Engineer: The site on this DUF6306 domain-containing protein from a Desulfobacteraceae bacterium is mostly helical, with greasy side chains lying among acids and bases. How does a nanobody cover those without stranding a charge? Numbering is sequential along each chain.

The target is: MSKIDTNTFLDFYNMLLEAERAGVTVLSEMNKQVGDQRLKPILEKFLRDEGVNCRILVSLIHDLNAEPSDKTGAFVDKIRALDNLDEKIQLLIRGQEWVARKIREFQSHLPAGSAFLFMDAIKVQHEENVDTLKKYFNR

The starting nanobody is: QVQLQESGGGLVQPGGSLRLSCAASGSISSIYFMGWYRQPPGKQREWVATISRKSIGLYADSVKGRFAISRDNAKNTVYLQMNDLKPEDTAVYYCNANPFADDSWGQGTQVTVSS

The two are predicted to dock like this:
Amino acid sequence: MSKIDTNTFLDFYNMLLEAERAGVTVLSEMNKQVGDQRLKPILEKFLRDEGVNCRILVSLIHDLNAEPSDKTGAFVDKIRALDNLDEKIQLLIRGQEWVARKIREFQSHLPAGSAFLFMDAIKVQHEENVDTLKKYFNR
Amino acid sequence: QVQLQESGGGLVQPGGSLRLSCAASGSISSIYFMGWYRQPPGKQREWVATISRKSIGLYADSVKGRFAISRDNAKNTVYLQMNDLKPEDTAVYYCNANPFADDSWGQGTQVTVSS
């Protein structure tokens, strides 16, 4: 098994950070547009959680004696290009699935400890978010 | 917008080898991770391997020791060397390089392992 170097961990954390920043931006903008009283608290929770996830990822990057990326992922542009709320939510579901999948693929290479636990928590959070959004459409 | 084209699939006998290529329409040097996935007949798409910008490969348990992922940034290409192929490796193989937190897939290349 190849040993993962620090730069690969940094790339992984920065990739997720840029995605979570995009999520914060997208959710903030969508919350201003949403009038549905059932959906609004769901998106507000996701917004708070993704904000916390950004701070977790910055902390992990600092633990590696590095500075975090200042970029925000291009997911914002993809969401902004869509015309209606249902399309935005479908793309949001795919974004949540993407984050969970990337963590699932990478986490077996993390040493046991806080980084593994934080990544597992973020993964589970995104898996639950997918379920929540899919149930919203089934109602 | 990065477009991907897979190639190198074919029919091979058990124990044989194939090398898959994934040519990207643009620079891959800034893409954090690129990967290979496969969809066996009648099954869901599954992860096979991922490569970092530093050419560190990550592998699914089912292919460890038999498959090797590599990248050539000058050619904007990712490779999957598949050795000791087995009938259960039969699938359409897909490359993935999505920097936008949303999946974008190539058209796939068929690998068939049969006597």

Analyst: Every structure and outcome here is computed, and none is measured.

Engineer: The first trial combines p.Ile31Tyr in CDR1 with p.Phe100Val in CDR3. Ile31 has no steady contact, and Phe100 only grazes the target's Phe75 and Lys78. What is the predicted impact on binding?

Analyst: Positive, most likely, and both changes are kept. Val100 packs against the target's Ala19, Phe75 and Trp98, while binder Asn98 gains a hydrogen bond to target Lys102. Tyr31 finds no steady partner. The compact valine may fit better than a ring, though neither change is tested alone.

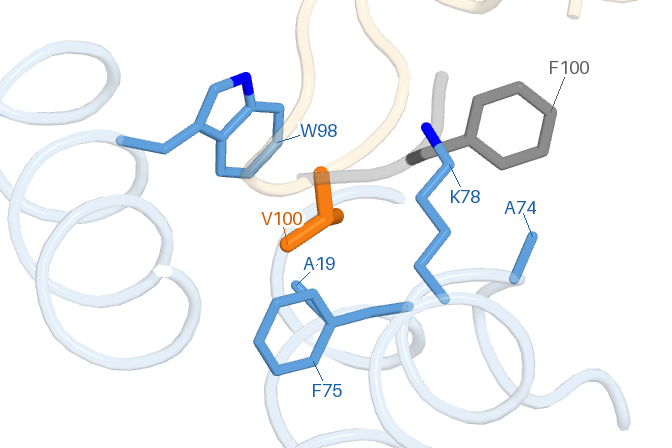
The change p.Phe100Val, old side chain gray and new orange, with target Ala19, Phe75 and Trp98 in blue. These views use one predicted model apiece and draw its polar contacts as dashes; only those that persist from model to model count as bonds in the text.

Engineer: Are p.Ser52His and p.Asn98Glu favourable or unfavourable together? Ser52 in CDR2 rests on target Thr8, and Asn98 in CDR3 bonds to target Lys102.

Analyst: Strongly unfavourable, by prediction. His52 adds a hydrogen bond to target Asp11, but Glu98 only brushes target Trp98, and binder Phe33, Tyr37 and Lys54 each lose a contact. The larger side chains may unseat their neighbours.

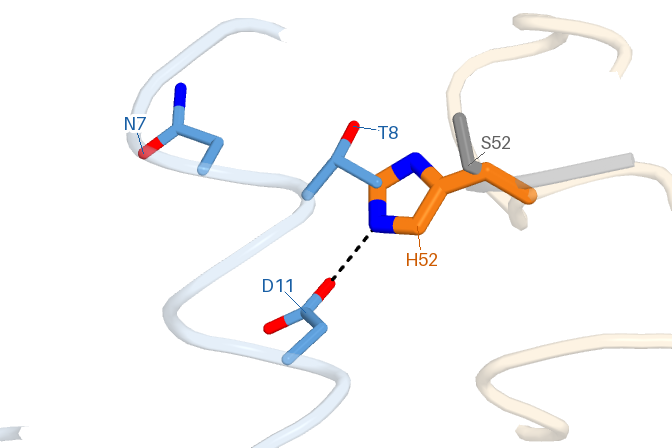
The change p.Ser52His beside target Asn7, Thr8 and Asp11.

Engineer: Arg53 in CDR2 forms a salt bridge with target Asp11. Is p.Arg53His an improvement or a regression?

Analyst: A predicted regression. His53 offers Asp11 only a hydrogen bond. Shorter and mostly uncharged, histidine is probably a poorer partner for that carboxylate.

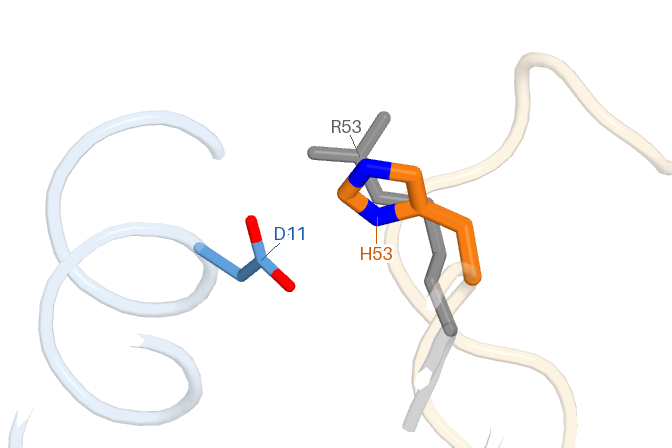
The change p.Arg53His facing target Asp11.

Engineer: In CDR1, Tyr32 lies on target Asp11, Asn14, Met15 and Glu18, hydrogen-bonding to the last. Phe33 covers target Thr8, Asp11, Phe12, Met15 and Phe106. What impact do p.Tyr32Ser and p.Phe33Ala have?

Analyst: Very negative, most likely. No reliable bound arrangement emerges. Removing both rings presumably strips away much of the packing, but their separate shares are unknown.

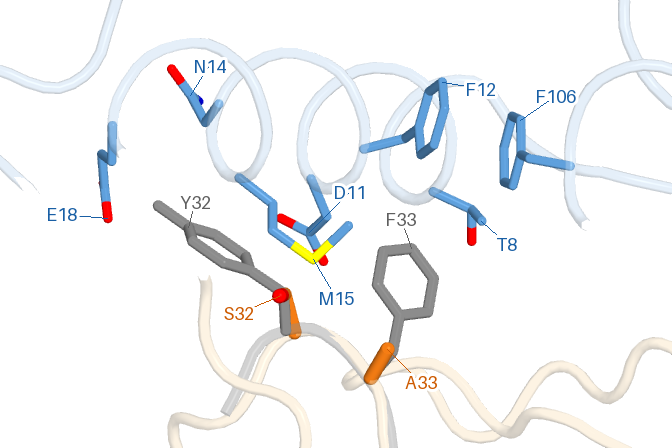
The changes p.Tyr32Ser and p.Phe33Ala, laid onto the earlier pose near target Asp11, Phe12, Met15 and Glu18.

Engineer: Ile56 in CDR2 lightly touches target Lys3, Asp5 and Thr8, and Asn98 still bonds to target Lys102. Are p.Ile56Lys and p.Asn98Ser favourable?

Analyst: Favourable in the prediction, so both carry forward. Ser98 retains that bond and packs on target Trp98, while Lys56 merely skims target Thr8. Binder Val100 gains target Met15, and the backbone of binder Asp102 bonds to target Trp98. Serine may let CDR3 settle closer, though the credit belongs to the pair.

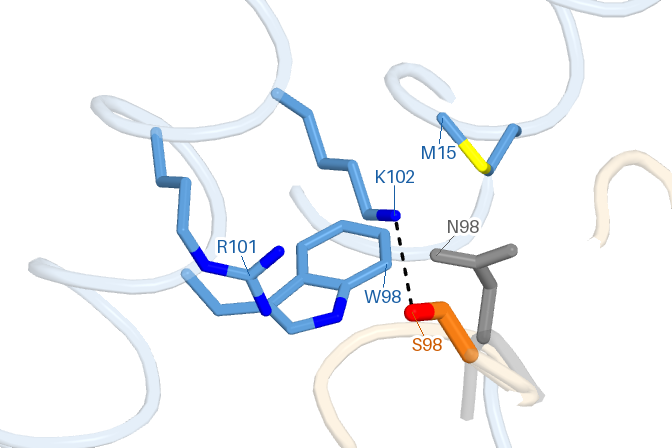
The change p.Asn98Ser among target Met15, Trp98, Arg101 and Lys102.

Engineer: How does p.Tyr32Arg alone compare with the best design so far? That tyrosine spans target Asp11, Asn14, Met15 and Glu18.

Analyst: It is a predicted improvement, and it stays. Arg32 still packs on Asp11, Asn14 and Met15, and forms salt bridges with both Asp11 and Glu18. Its long stem apparently stands in for the ring while its charged tip satisfies two acids.

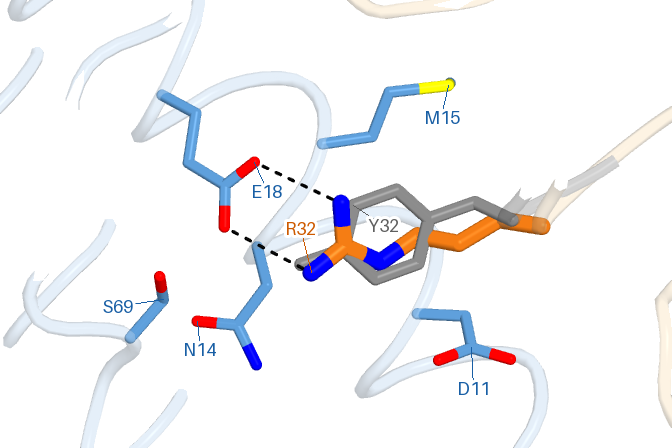
The change p.Tyr32Arg with target Asp11, Asn14, Met15 and Glu18.

Engineer: Take p.Arg32Met with p.Ser98Gln. Arg32 bridges those acids, and Ser98 touches target Trp98 and Lys102. What happens to binding?

Analyst: The expected effect is sharply negative, with no trustworthy pose. Methionine cannot form salt bridges and glutamine may crowd CDR3; either could be responsible.

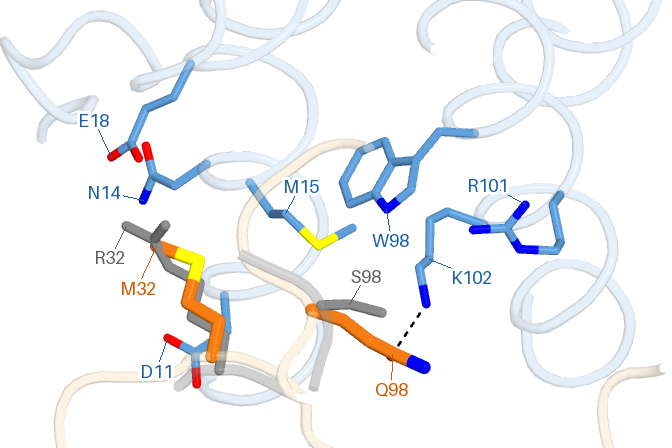
The changes p.Arg32Met and p.Ser98Gln with target Asp11, Glu18, Trp98 and Lys102.

Engineer: Leu58 in CDR2 sits against target Phe106 and His109, and Ala101 in CDR3 against target Phe75. Are p.Leu58Tyr and p.Ala101Ser favourable or unfavourable?

Analyst: Neither; the pair looks neutral in the prediction and is not kept. Both positions retain their partners and Tyr58 adds target Ile4, but binder Lys56 loses Ile4 and binder Asp102 stops packing on target Lys78. Gains and losses may cancel.

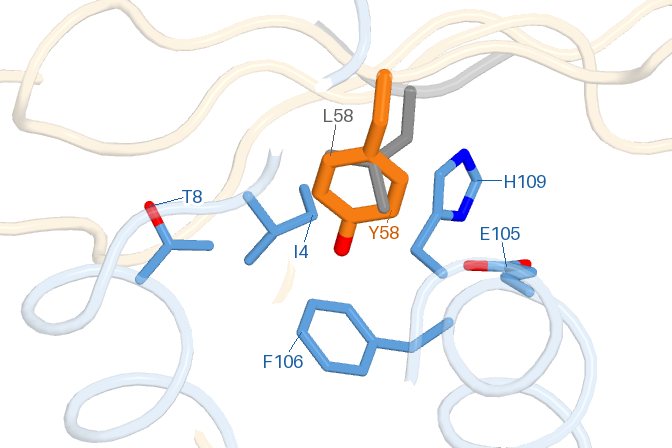
The change p.Leu58Tyr near target Ile4, Phe106 and His109.

Engineer: Is p.Ser98Asp an improvement or a regression? The serine packs on target Trp98 and hydrogen-bonds to target Lys102.

Analyst: A regression, as modelled. Asp98 forms a salt bridge with Lys102, but binder Val100 leaves target Met15, Glu18 and Ala19 for Phe75 and Lys78. The new charge pair seems to cost the loop its better seating.

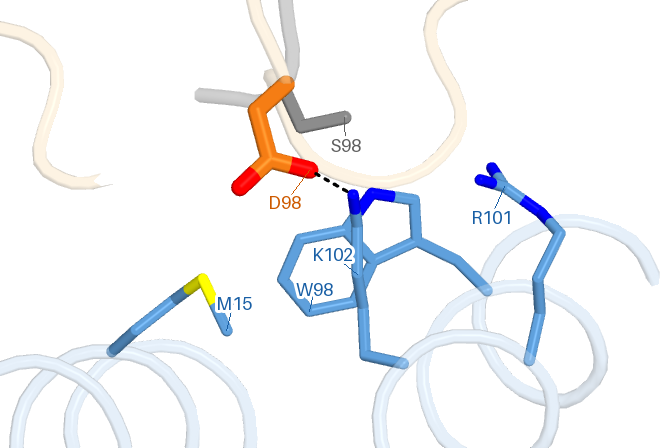
The change p.Ser98Asp among target Met15, Trp98, Arg101 and Lys102.

Engineer: What is the impact of p.Arg32Glu, replacing the arginine paired with target Asp11 and Glu18?

Analyst: Severely negative, most likely, and the complex has no dependable pose. A carboxylate between two acids should repel both, whereas tyrosine can donate a hydrogen bond and arginine adds opposite charge.

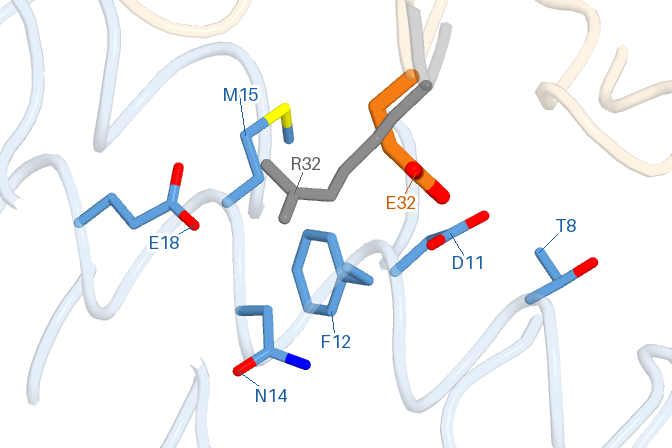
The change p.Arg32Glu, laid onto the earlier pose near target Asp11, Met15 and Glu18.

Engineer: Lys56 now touches target Ile4 and bonds to the backbone of target Lys3, while Leu58 contacts target Phe106 and His109. Are p.Lys56Tyr and p.Leu58Thr favourable?

Analyst: They look neutral for predicted binding, so the best design so far stands. Tyr56 retains only Ile4, Thr58 only His109, and binder Phe33 loses Phe106. The contacts do not explain why these losses cost so little.

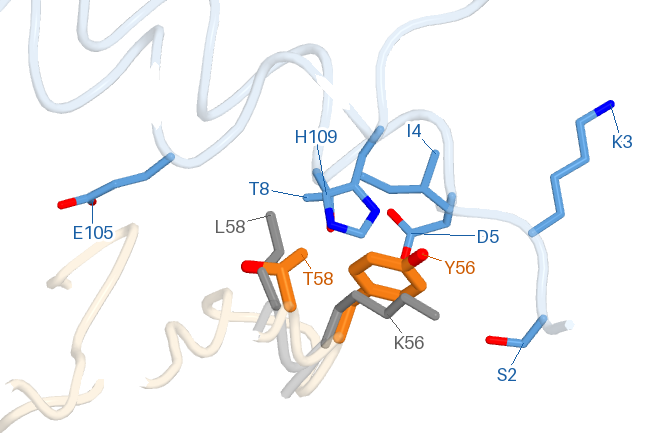
The changes p.Lys56Tyr and p.Leu58Thr near target Lys3, Ile4 and His109.

Engineer: Lys54 in CDR2 leans on target Asn7, and binder Ala101 on target Phe75. Is p.Lys54Gln with p.Ala101Gly an improvement or a regression?

Analyst: An improvement, by prediction, and both are adopted. Gln54 keeps Asn7 and hydrogen-bonds to target Thr8 and Asp11, while Gly101 has only faint contact with target Phe75 and Trp98. An amide can both donate and accept hydrogen bonds, which plausibly helps, but glycine's flexibility could also contribute.

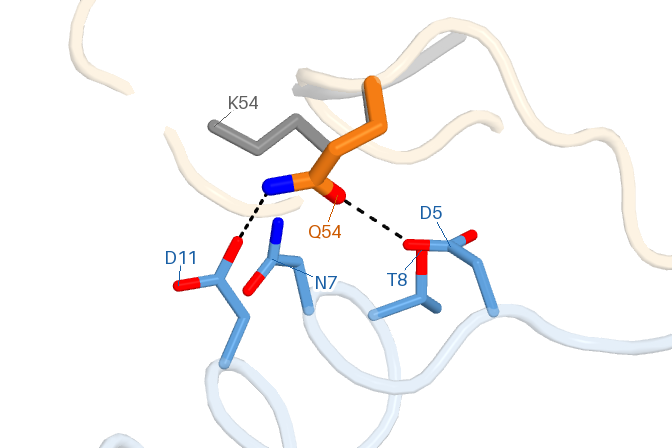
The change p.Lys54Gln beside target Asn7, Thr8 and Asp11.

Engineer: Binder Ser98 bonds to target Lys102. Binder Asp102 makes a salt bridge with target Lys78 and a backbone bond to target Trp98. How would you describe p.Ser98Glu with p.Asp102Phe?

Analyst: Negative for binding, most likely. Glu98 pairs with Lys102 but sits close to the like charge of target Glu105. Phe102 packs on Lys78 and gives up both polar links. Repulsion and those lost links could each matter.

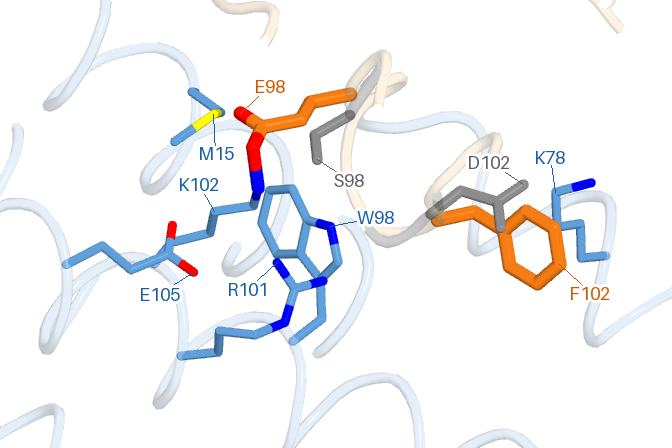
The changes p.Ser98Glu and p.Asp102Phe with target Lys78, Trp98, Lys102 and Glu105.

Engineer: Asn96 in CDR3 hardly reaches target Lys102. Is p.Asn96Arg favourable or unfavourable?

Analyst: Heavily unfavourable, as computed. Arg96 finds no lasting partner. Framework Tyr37 trades target Arg101 for Lys102, and binder Ser98 loses its bond to that lysine. A bulky cation near two target bases probably disturbs this network.

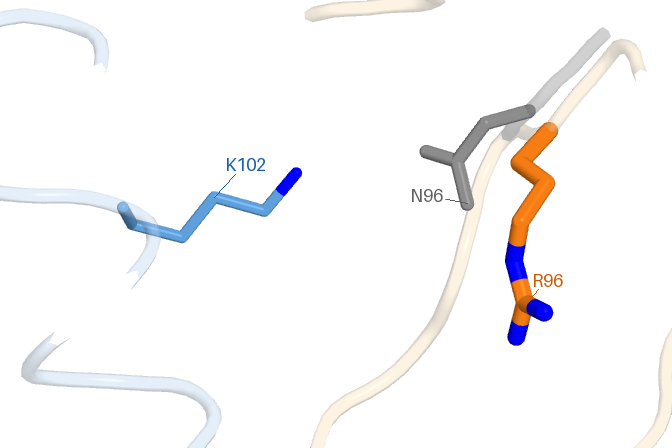
The change p.Asn96Arg near target Lys102.

Engineer: Ser52 packs on and hydrogen-bonds to target Thr8, and Leu58 rests on target Phe106 and His109. How do p.Ser52Gly and p.Leu58Gly compare with the best design so far?

Analyst: They are a large predicted regression. Gly52 loses steady contact, Gly58 scarcely meets His109, and binder Gln54 loses both hydrogen bonds. Two glycines may loosen CDR2 as well as removing its packing.

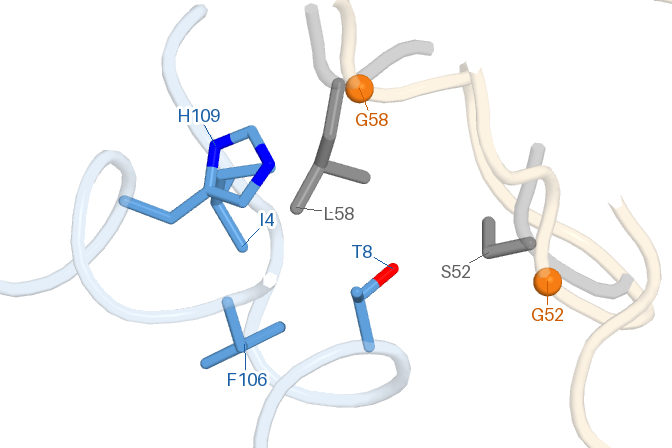
The changes p.Ser52Gly and p.Leu58Gly near target Thr8, Phe106 and His109.

Engineer: Which design comes out best overall?

Analyst: The one carrying p.Ile31Tyr, p.Tyr32Arg, p.Lys54Gln, p.Ile56Lys, p.Asn98Ser, p.Phe100Val and p.Ala101Gly. It is predicted to bind far better than the start, with a confidently modelled interface.

Its sequence is: QVQLQESGGGLVQPGGSLRLSCAASGSISSYRFMGWYRQPPGKQREWVATISRQSKGLYADSVKGRFAISRDNAKNTVYLQMNDLKPEDTAVYYCNASPVGDDSWGQGTQVTVSS

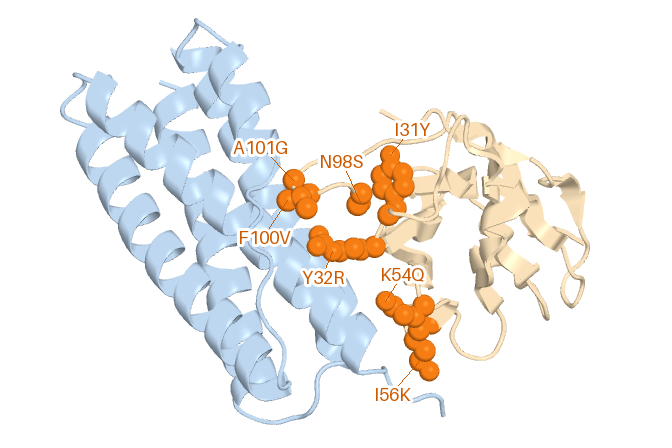
The whole final complex, target pale blue and binder pale orange, with side chains that differ from the start as orange spheres.

Engineer: So what does this target want from a binder?

Analyst: The predictions favour positive charge at binder positions 32 and 53, facing target Asp11 and Glu18, with Phe33 covering target Phe12, Met15 and Phe106. Small, polar Ser52 and the amide of Gln54 serve target Thr8. Binder positions 56 and 58 appear more tolerant.

Across the site, framework Tyr37 and Trp47 meet target Glu105, and binder Asp102 and Asp103 pair with target Lys78 and Arg101, although none of those four is tested alone. The favoured CDR3 has a small, neutral residue at 98 and a compact hydrophobic one at 100.

The predictions argue against acids at binder positions 32 and 98, histidine at 53, arginine at 96, and stripping side chains from 32 and 33, or 52 and 58, together. A new salt bridge seems worthwhile only when the surrounding packing survives.